The target is a polyketide cyclase.

Target sequence: MLKTVNVSKTMPIPAETVWSAIAGIGGLERWFPVIAACRVQGDGVGALRVLTLAAGGEMTDRIELIDHDRRRFRYNRIESPFPVNRYLGTVDVAETVDGRTVVEWVVDIEAEAESRELLEFVRQAITDGVAGLERDLLDLAASISASEAL

Starting nanobody, numbered sequentially along the chain: EVQLVESGGGLVQPGGSLRLSCAASGVTSSFSIMGWFRQAPGKGREFVATHLRLGSFSRTNYADSVKGRFTISRDNAGNSVYLQMNSLRAEDTAVYYCLFSYYRPDGGRLLYLYWGQGTQVTVSS

Modelled complex:
């Protein structure tokens, strides 16, 4: 049975900065606590993103869409140590009316075995990852400002 | 606080066998991973094997270098994990670390990683 997990977060970072980080495909190990390493084979749509989990094992994503006009990114998790038959992630980056940025991260998932714990795990992993993305980008901005003040 | 106690390391000749054990205490979870990583001198810690538990579902994963030689198992209570290592080779020489990781839905932190102190495995003639 297909289920949908949706995580949304508003952050005080320009939309183009957030989108550039997402559209760059890699770097997830800086955002997601569950990810220890990220390696990208190829570029753009069709690239494979291999994720090494902190607790062991690997996941493989195939990039399905990078739409710079809509700021929409889509990936298909084609290999996973978790009990999933289908896993399709869609990330949308949009500017709010007050100049902030909303990141909406949606996962459509079909589990091999129905489990509320698996869905909650996925939701929390993405929540932590989006928070990590925000922190990563805010830390970079702070570092640049400190360097310029010297 | 989770505590891990490993045992079963030692010195063995090439082609020999060892069985590692790890017992976890301090937490119970229906969504957890137990497993083994290893670290050879001068190298980083590398994945060996894991046992995922998710309710009644379970799945094992192995590094390619140990598939067919090593078998991970976990007791029914889910608090102890074992690594049967057969057909040992010199390149299996390392400190083996037990890993326990669990999901805690109310903690604001997805994944807690706990490591044992390590047990030495030496494969030498």
């Amino acid at each position: 049975m297909l289920k949908t997990v949706n995580v949304s977060k508003t952050m005080p970072i320009p939309a183009e900065t957030v989108w550039s980080a997402i559209a760059g495909i890699g770097g997830l190990e800086r955002w997601f606590p569950v990810i220890a390493a990220c390696r990208v084979q190829g570029d753009g749509v069709g690239a494979l993103r291999v994720l090494t989990l902190a607790a062991g094992g690997e996941m493989t994503d195939r990039i399905e869409l990078i739409d710079h006009d809509r700021r929409r990114f889509r990936y298909n998790r084609i290999e996973s140590p978790f009990p999933v038959n289908r896993y399709l992630g869609t990330v949308d980056v949009a500017e709010t009316v007050d100049g902030r940025t909303v990141v909406e991260w949606v996962v459509d998932i079909e589990a091999e075995a129905e489990s509320r714990e698996l869905l909650e795990f996925v939701r929390q992993a993405i929540t932590d990852g989006v928070a990590g993305l925000e922190r990563d980008l805010l830390d970079l901005a702070a570092s640049i400002s400190a360097s310029e003040a010297l | 606080e989770v505590q891990l106690v490993e045992s079963g390391g030692g010195l063995v000749q090439p082609g020999g066998s060892l069985r590692l054990s790890c017992a976890a205490s301090g937490v119970t979870s229906s969504f957890s991973i137990m497993g083994w990583f290893r670290q050879a001198p001068g190298k980083g810690r590398e994945f060996v094997a894991t046992h995922l538990r998710l309710g009644s579902f379970s799945r094992t994963n192995y590094a390619d270098s140990v598939k067919g030689r090593f078998t991970i198992s976990r007791d029914n209570a889910g608090n102890s994990v074992y690594l049967q290592m057969n057909s040992l080779r010199a390149e299996d020489t390392a400190v083996y670390y037990c890993l326990f990781s669990y999901y805690r839905p109310d903690g604001g932190r997805l994944l807690y990683l706990y490591w044992g102190q390590g047990t030495q495995v030496t494969v030498s003639s």

All structures and binding effects here are computed rather than measured, and they may be mistaken.

## Design 1: Leu54Asn

The model says Leu54Asn greatly weakens the interface relative to the starting design, which remains the running best. Leu54, in the binder's CDR2 loop, rests against target Pro83 and Leu118, whereas the asparagine variant cannot be placed reliably on the target. A polar amide is probably a poor partner for these nonpolar side chains.

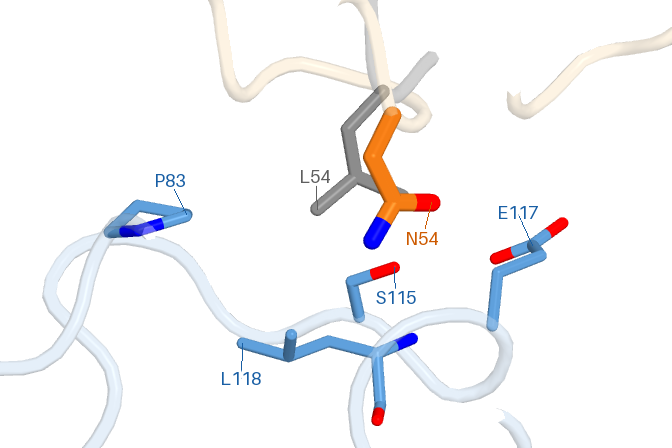
Leu54Asn is laid onto the earlier pose, with the old side chain gray, the new one orange, and target Pro83, Ser115, Glu117 and Leu118 blue. Each close-up shows one of several predicted models, with close polar atoms joined by dashes; the description keeps to bonds found in a majority of the models.

## Design 2: Arg59Val

Evaluated next, Arg59Val hurts predicted binding badly. In CDR2, Arg59 forms a salt bridge with target Glu112, hydrogen bonds to the backbone of Pro81 and Phe82, and lies against Pro81. Valine's side chain offers neither charge nor hydrogen-bond donors, which may be why no convincing complex emerges.

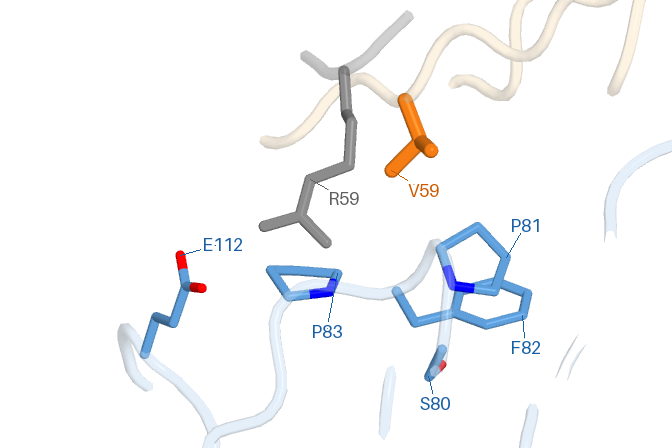
Arg59Val is shown beside target residues Ser80 to Pro83 and Glu112.

## Design 3: Arg59Tyr

With Arg59Tyr, the modelled complex seems far more loosely bound, and the binder's placement is uncertain. Tyrosine is large and can donate a hydrogen bond, but it cannot form the salt bridge with target Glu112. Size and polarity alone appear insufficient here.

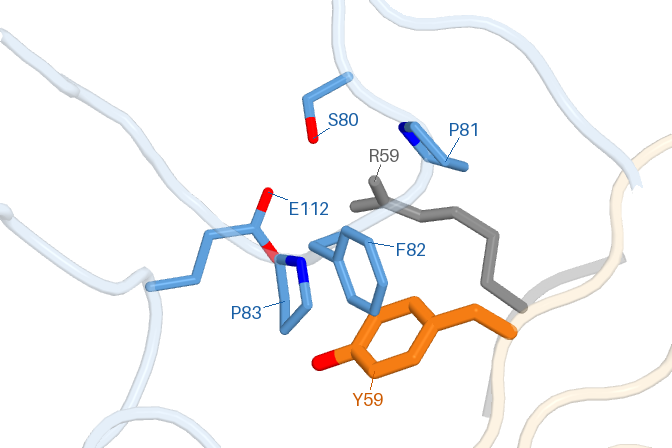
Arg59Tyr is shown with target Pro81, Phe82, Pro83 and Glu112.

## Design 4: Phe31Met and Ser101Leu

According to the model, Phe31Met with Ser101Leu severely weakens the interface. Phe31 in CDR1 nestles against target Phe82, Glu117 and Phe121, while Ser101 in CDR3 only grazes Ala55. The variant has no dependable binding geometry. Lost aromatic packing or crowding by leucine could be responsible, but this design cannot separate the two.

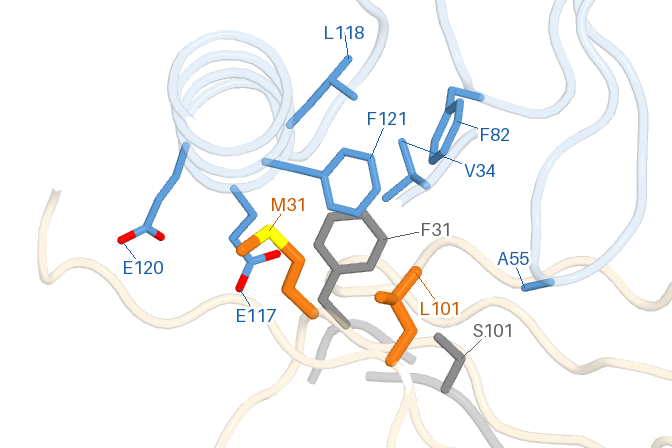
Phe31Met and Ser101Leu appear among target residues including Ala55, Phe82, Glu117 and Phe121.

## Design 5: Arg59Met

Predicted binding suffers heavily from Arg59Met, and again no reliable complex is found. Methionine keeps much of arginine's length and flexibility but lacks its charged tip. Together with valine and tyrosine, it suggests that the guanidinium group is what matters near target Glu112.

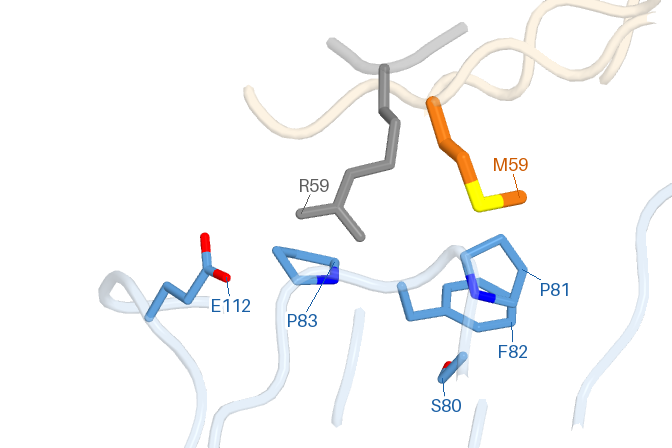
Arg59Met is drawn near target Ser80 to Pro83 and Glu112.

## Design 6: Phe57Val and Tyr103Phe

With Phe57Val and Tyr103Phe, the predicted complex seems more tightly bound, and this design becomes the running best. Val57 in CDR2 still meets target Pro83, and Phe103 in CDR3 still lies against Glu120 and Phe121, so neither the ring at 57 nor the hydroxyl at 103 is needed for those contacts. Binder Phe31 gains contact with target Leu118 and binder Phe47 with target Gly57, while binder Leu111 leaves target Val34. The binder may seat better overall, though neither substitution can be credited alone.

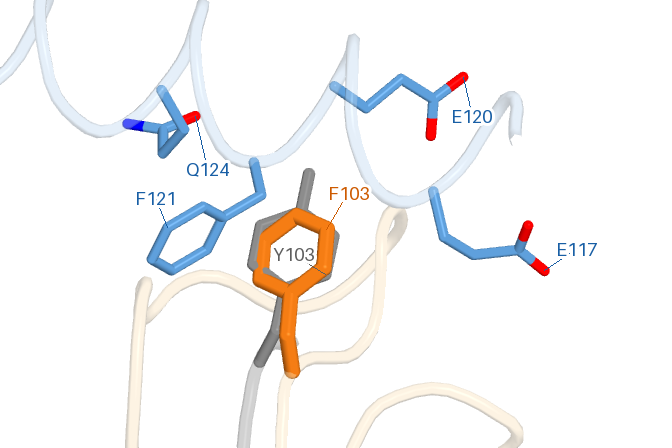
Tyr103Phe is shown with target Glu117, Glu120, Phe121 and Gln124.

## Design 7: Gly55Ser

The model says Gly55Ser leaves the interface about as strong as before. Gly55 in CDR2 has no lasting contact with the target, and serine merely brushes target Glu117. This peripheral position seems to tolerate a small side chain without benefit, and the running best keeps glycine.

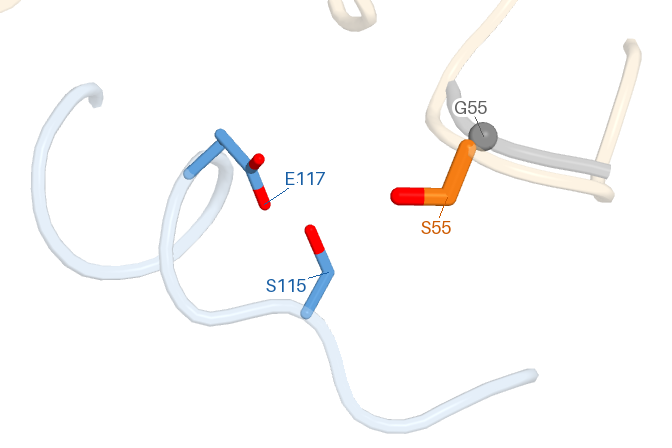
Gly55Ser appears beside target Ser115 and Glu117.

## Design 8: Ser101Asn

On evaluation, Ser101Asn sharply reduces predicted binding and is set aside. Asparagine presses on target Ala55, which serine hardly reaches, but binder Phe103 loses contact with target Glu120. The extra bulk may displace the neighbouring part of CDR3, so a new contact need not be a gain.

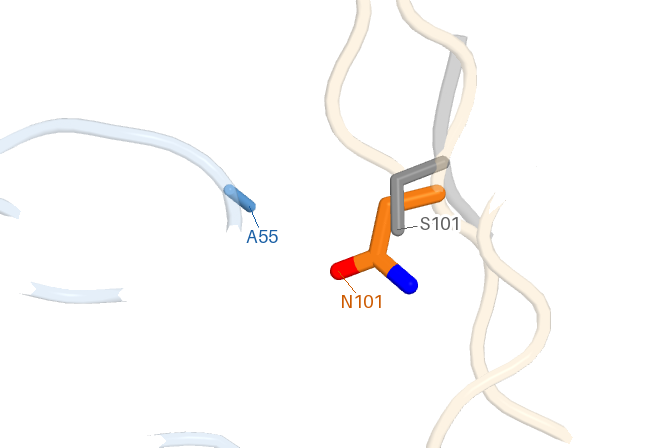
Ser101Asn is shown next to target Ala55.

## Design 9: Leu110Pro and Leu113Asp

With Leu110Pro and Leu113Asp, both in CDR3, the computed complex seems more loosely bound, and neither is kept. Pro110 retains leucine's contacts with target Val34, Phe121, Gln124 and Ala125. Asp113 gives up the packing against target Ala54 and Ala55. A carboxylate suits those methyl groups poorly and is a plausible cause, although proline may also constrain the loop.

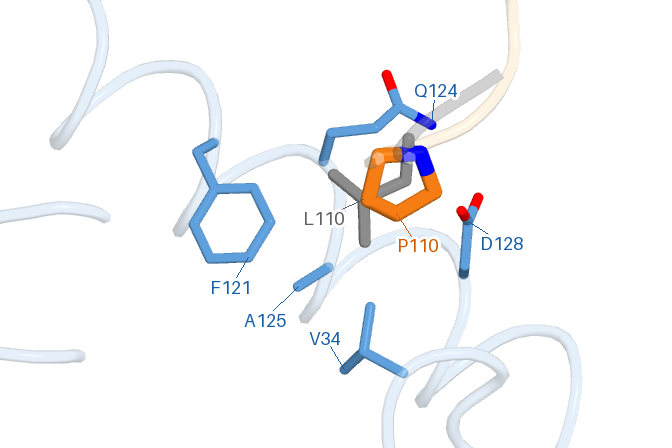
Leu110Pro is drawn with target Val34, Phe121, Gln124, Ala125 and Asp128.

## Design 10: Leu110Arg

In the model, Leu110Arg weakens the interface, so the running best stands. Arginine leaves the patch that leucine occupies around target Val34 and Phe121, and only skims Pro33 and Asp128. Binder Phe47 also loses target Gly57. A long, charged side chain may be awkward to accommodate beside this largely nonpolar surface.

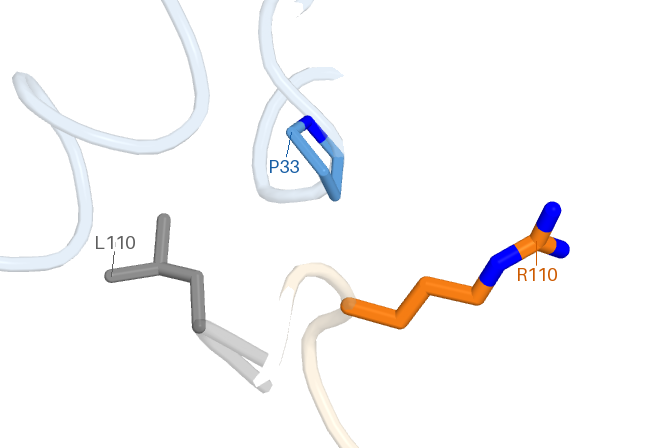
Leu110Arg is shown near target Pro33, with the old binder laid onto the new pose.

## Design 11: Leu113Ile

Leu113Ile neither helps nor hurts predicted binding appreciably, and it is not carried forward. Isoleucine covers target Ala54 and Ala55 as leucine does, consistent with their similar size and chemistry. Binder Thr50 gains contact with target Gly56 and binder Leu111 with target Val34, without evident benefit.

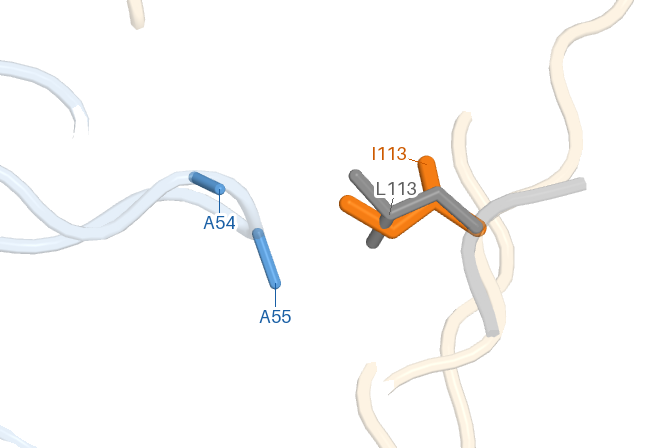
Leu113Ile appears with target Ala54 and Ala55.

## Design 12: Arg59Tyr and Phe103Trp

With Arg59Tyr and Phe103Trp, the modelled complex seems much more loosely bound. In the running best, Arg59 touches target Pro83 and pairs with Glu112, while Phe103 meets target Glu120 and Phe121. The variant finds no trustworthy placement and is dropped. Because Arg59Tyr is already damaging alone in design 3, little can be concluded about tryptophan.

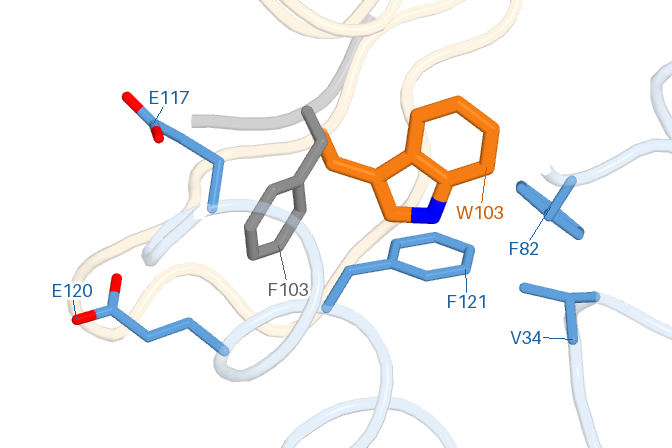
Phe103Trp is laid onto the earlier pose, near target Val34, Phe82, Glu117, Glu120 and Phe121.

## Design 13: Leu54Val and Arg104Asp

The model says Leu54Val with Arg104Asp strengthens the interface, giving a new running best. Val54 keeps the nonpolar contacts with target Pro83 and Leu118 but drops the one Leu54 makes with Ser115. Position 104 in CDR3 has no stable target contact before or after. Binder Phe103 now reaches target Gln124, and binder Leu111 regains target Val34. A compact side chain at 54 or an indirect shift in CDR3 could account for the gain, but their shares are unresolved.

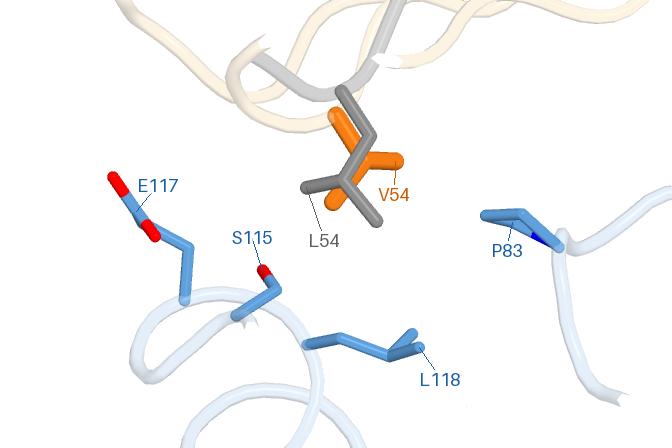
Leu54Val is shown with target Pro83, Ser115, Glu117 and Leu118.

## Design 14: Leu110Ala

When evaluated, Leu110Ala helps predicted binding and joins the running best. Alanine surrenders leucine's contacts with target Val34, Phe121, Gln124 and Ala125. Elsewhere, binder Leu113 picks up target Ala54, while binder Val54 loses target Leu118. These contacts do not explain the improvement, but they suggest that leucine's packing is dispensable and that arginine's penalty comes from its own bulk or charge.

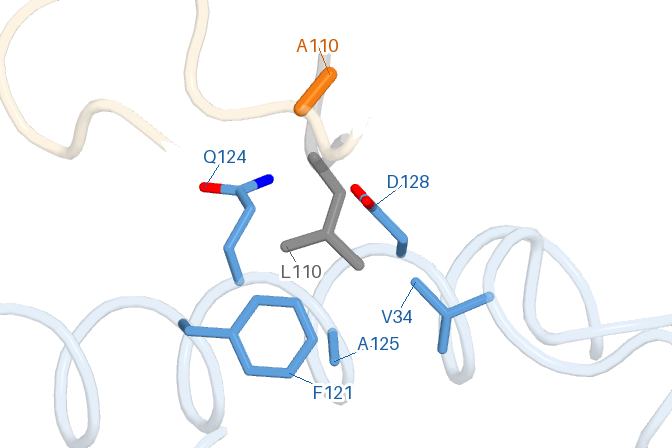
Leu110Ala is drawn beside target Val34, Phe121, Gln124, Ala125 and Asp128.

## Design 15: Leu99Phe

With Leu99Phe, the predicted complex seems far more loosely bound, so leucine stays. Either side chain at this CDR3 position touches target Ala55, but with phenylalanine, binder Phe31 loses target Leu118. The larger ring may wedge against Ala55 and tilt the binder.

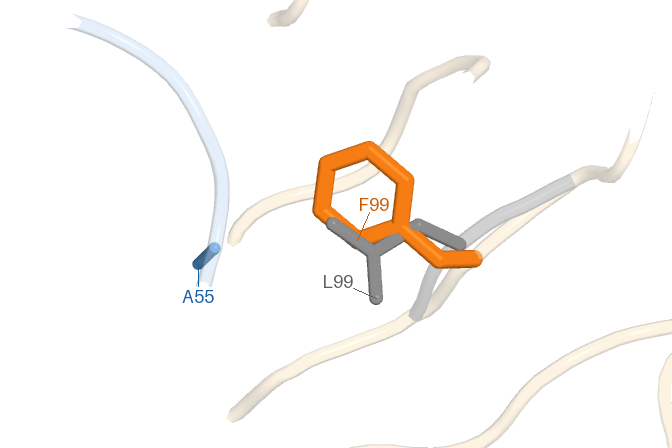
Leu99Phe is shown against target Ala55.

## What this target wants

The overall best is design 14, which carries Leu54Val, Phe57Val, Tyr103Phe, Arg104Asp and Leu110Ala and is predicted to bind far better than the start.

Final sequence: EVQLVESGGGLVQPGGSLRLSCAASGVTSSFSIMGWFRQAPGKGREFVATHLRVGSVSRTNYADSVKGRFTISRDNAGNSVYLQMNSLRAEDTAVYYCLFSYFDPDGGRALYLYWGQGTQVTVSS

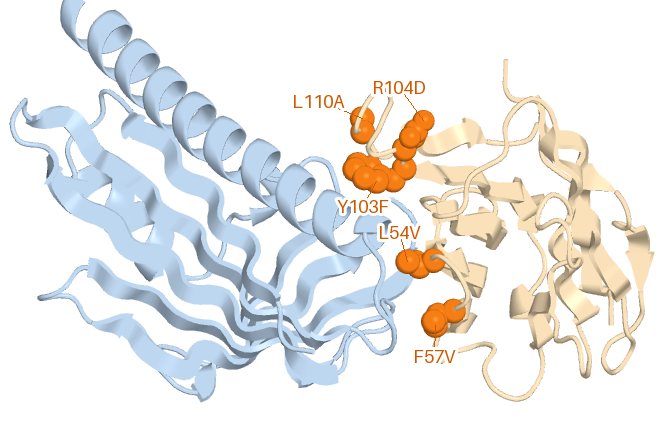
The final complex shows the target in pale blue and the binder in pale orange, with side chains that differ from the start as orange spheres.

The predictions favor aromatic packing against the target helix, with binder Phe31 and Phe103 both meeting target Phe121, and Phe31 also reaching Phe82. Polar contacts surround them: binder Ser30 hydrogen bonds to target Glu117, binder Asp106 pairs with target Arg116, and binder Arg109 engages target Glu120 and Gln124.

At the target loop around Pro83, they favor nonpolar side chains at binder positions 52, 54 and 57, with valine sufficient at the last two. The clearest preference is for Arg59 opposite target Glu112. The target's Ala54 to Gly57 stretch suits a hydrophobic cover of binder Ile33, Phe37, Phe47, Leu99 and either leucine or isoleucine at 113. Binder Leu111 covers target Val34, while neighbouring position 110 does best as alanine.

The predictions argue against uncharged replacements at binder position 59, asparagine at 54, added bulk at 99 or 101, arginine at 110 and, less certainly, aspartate at 113.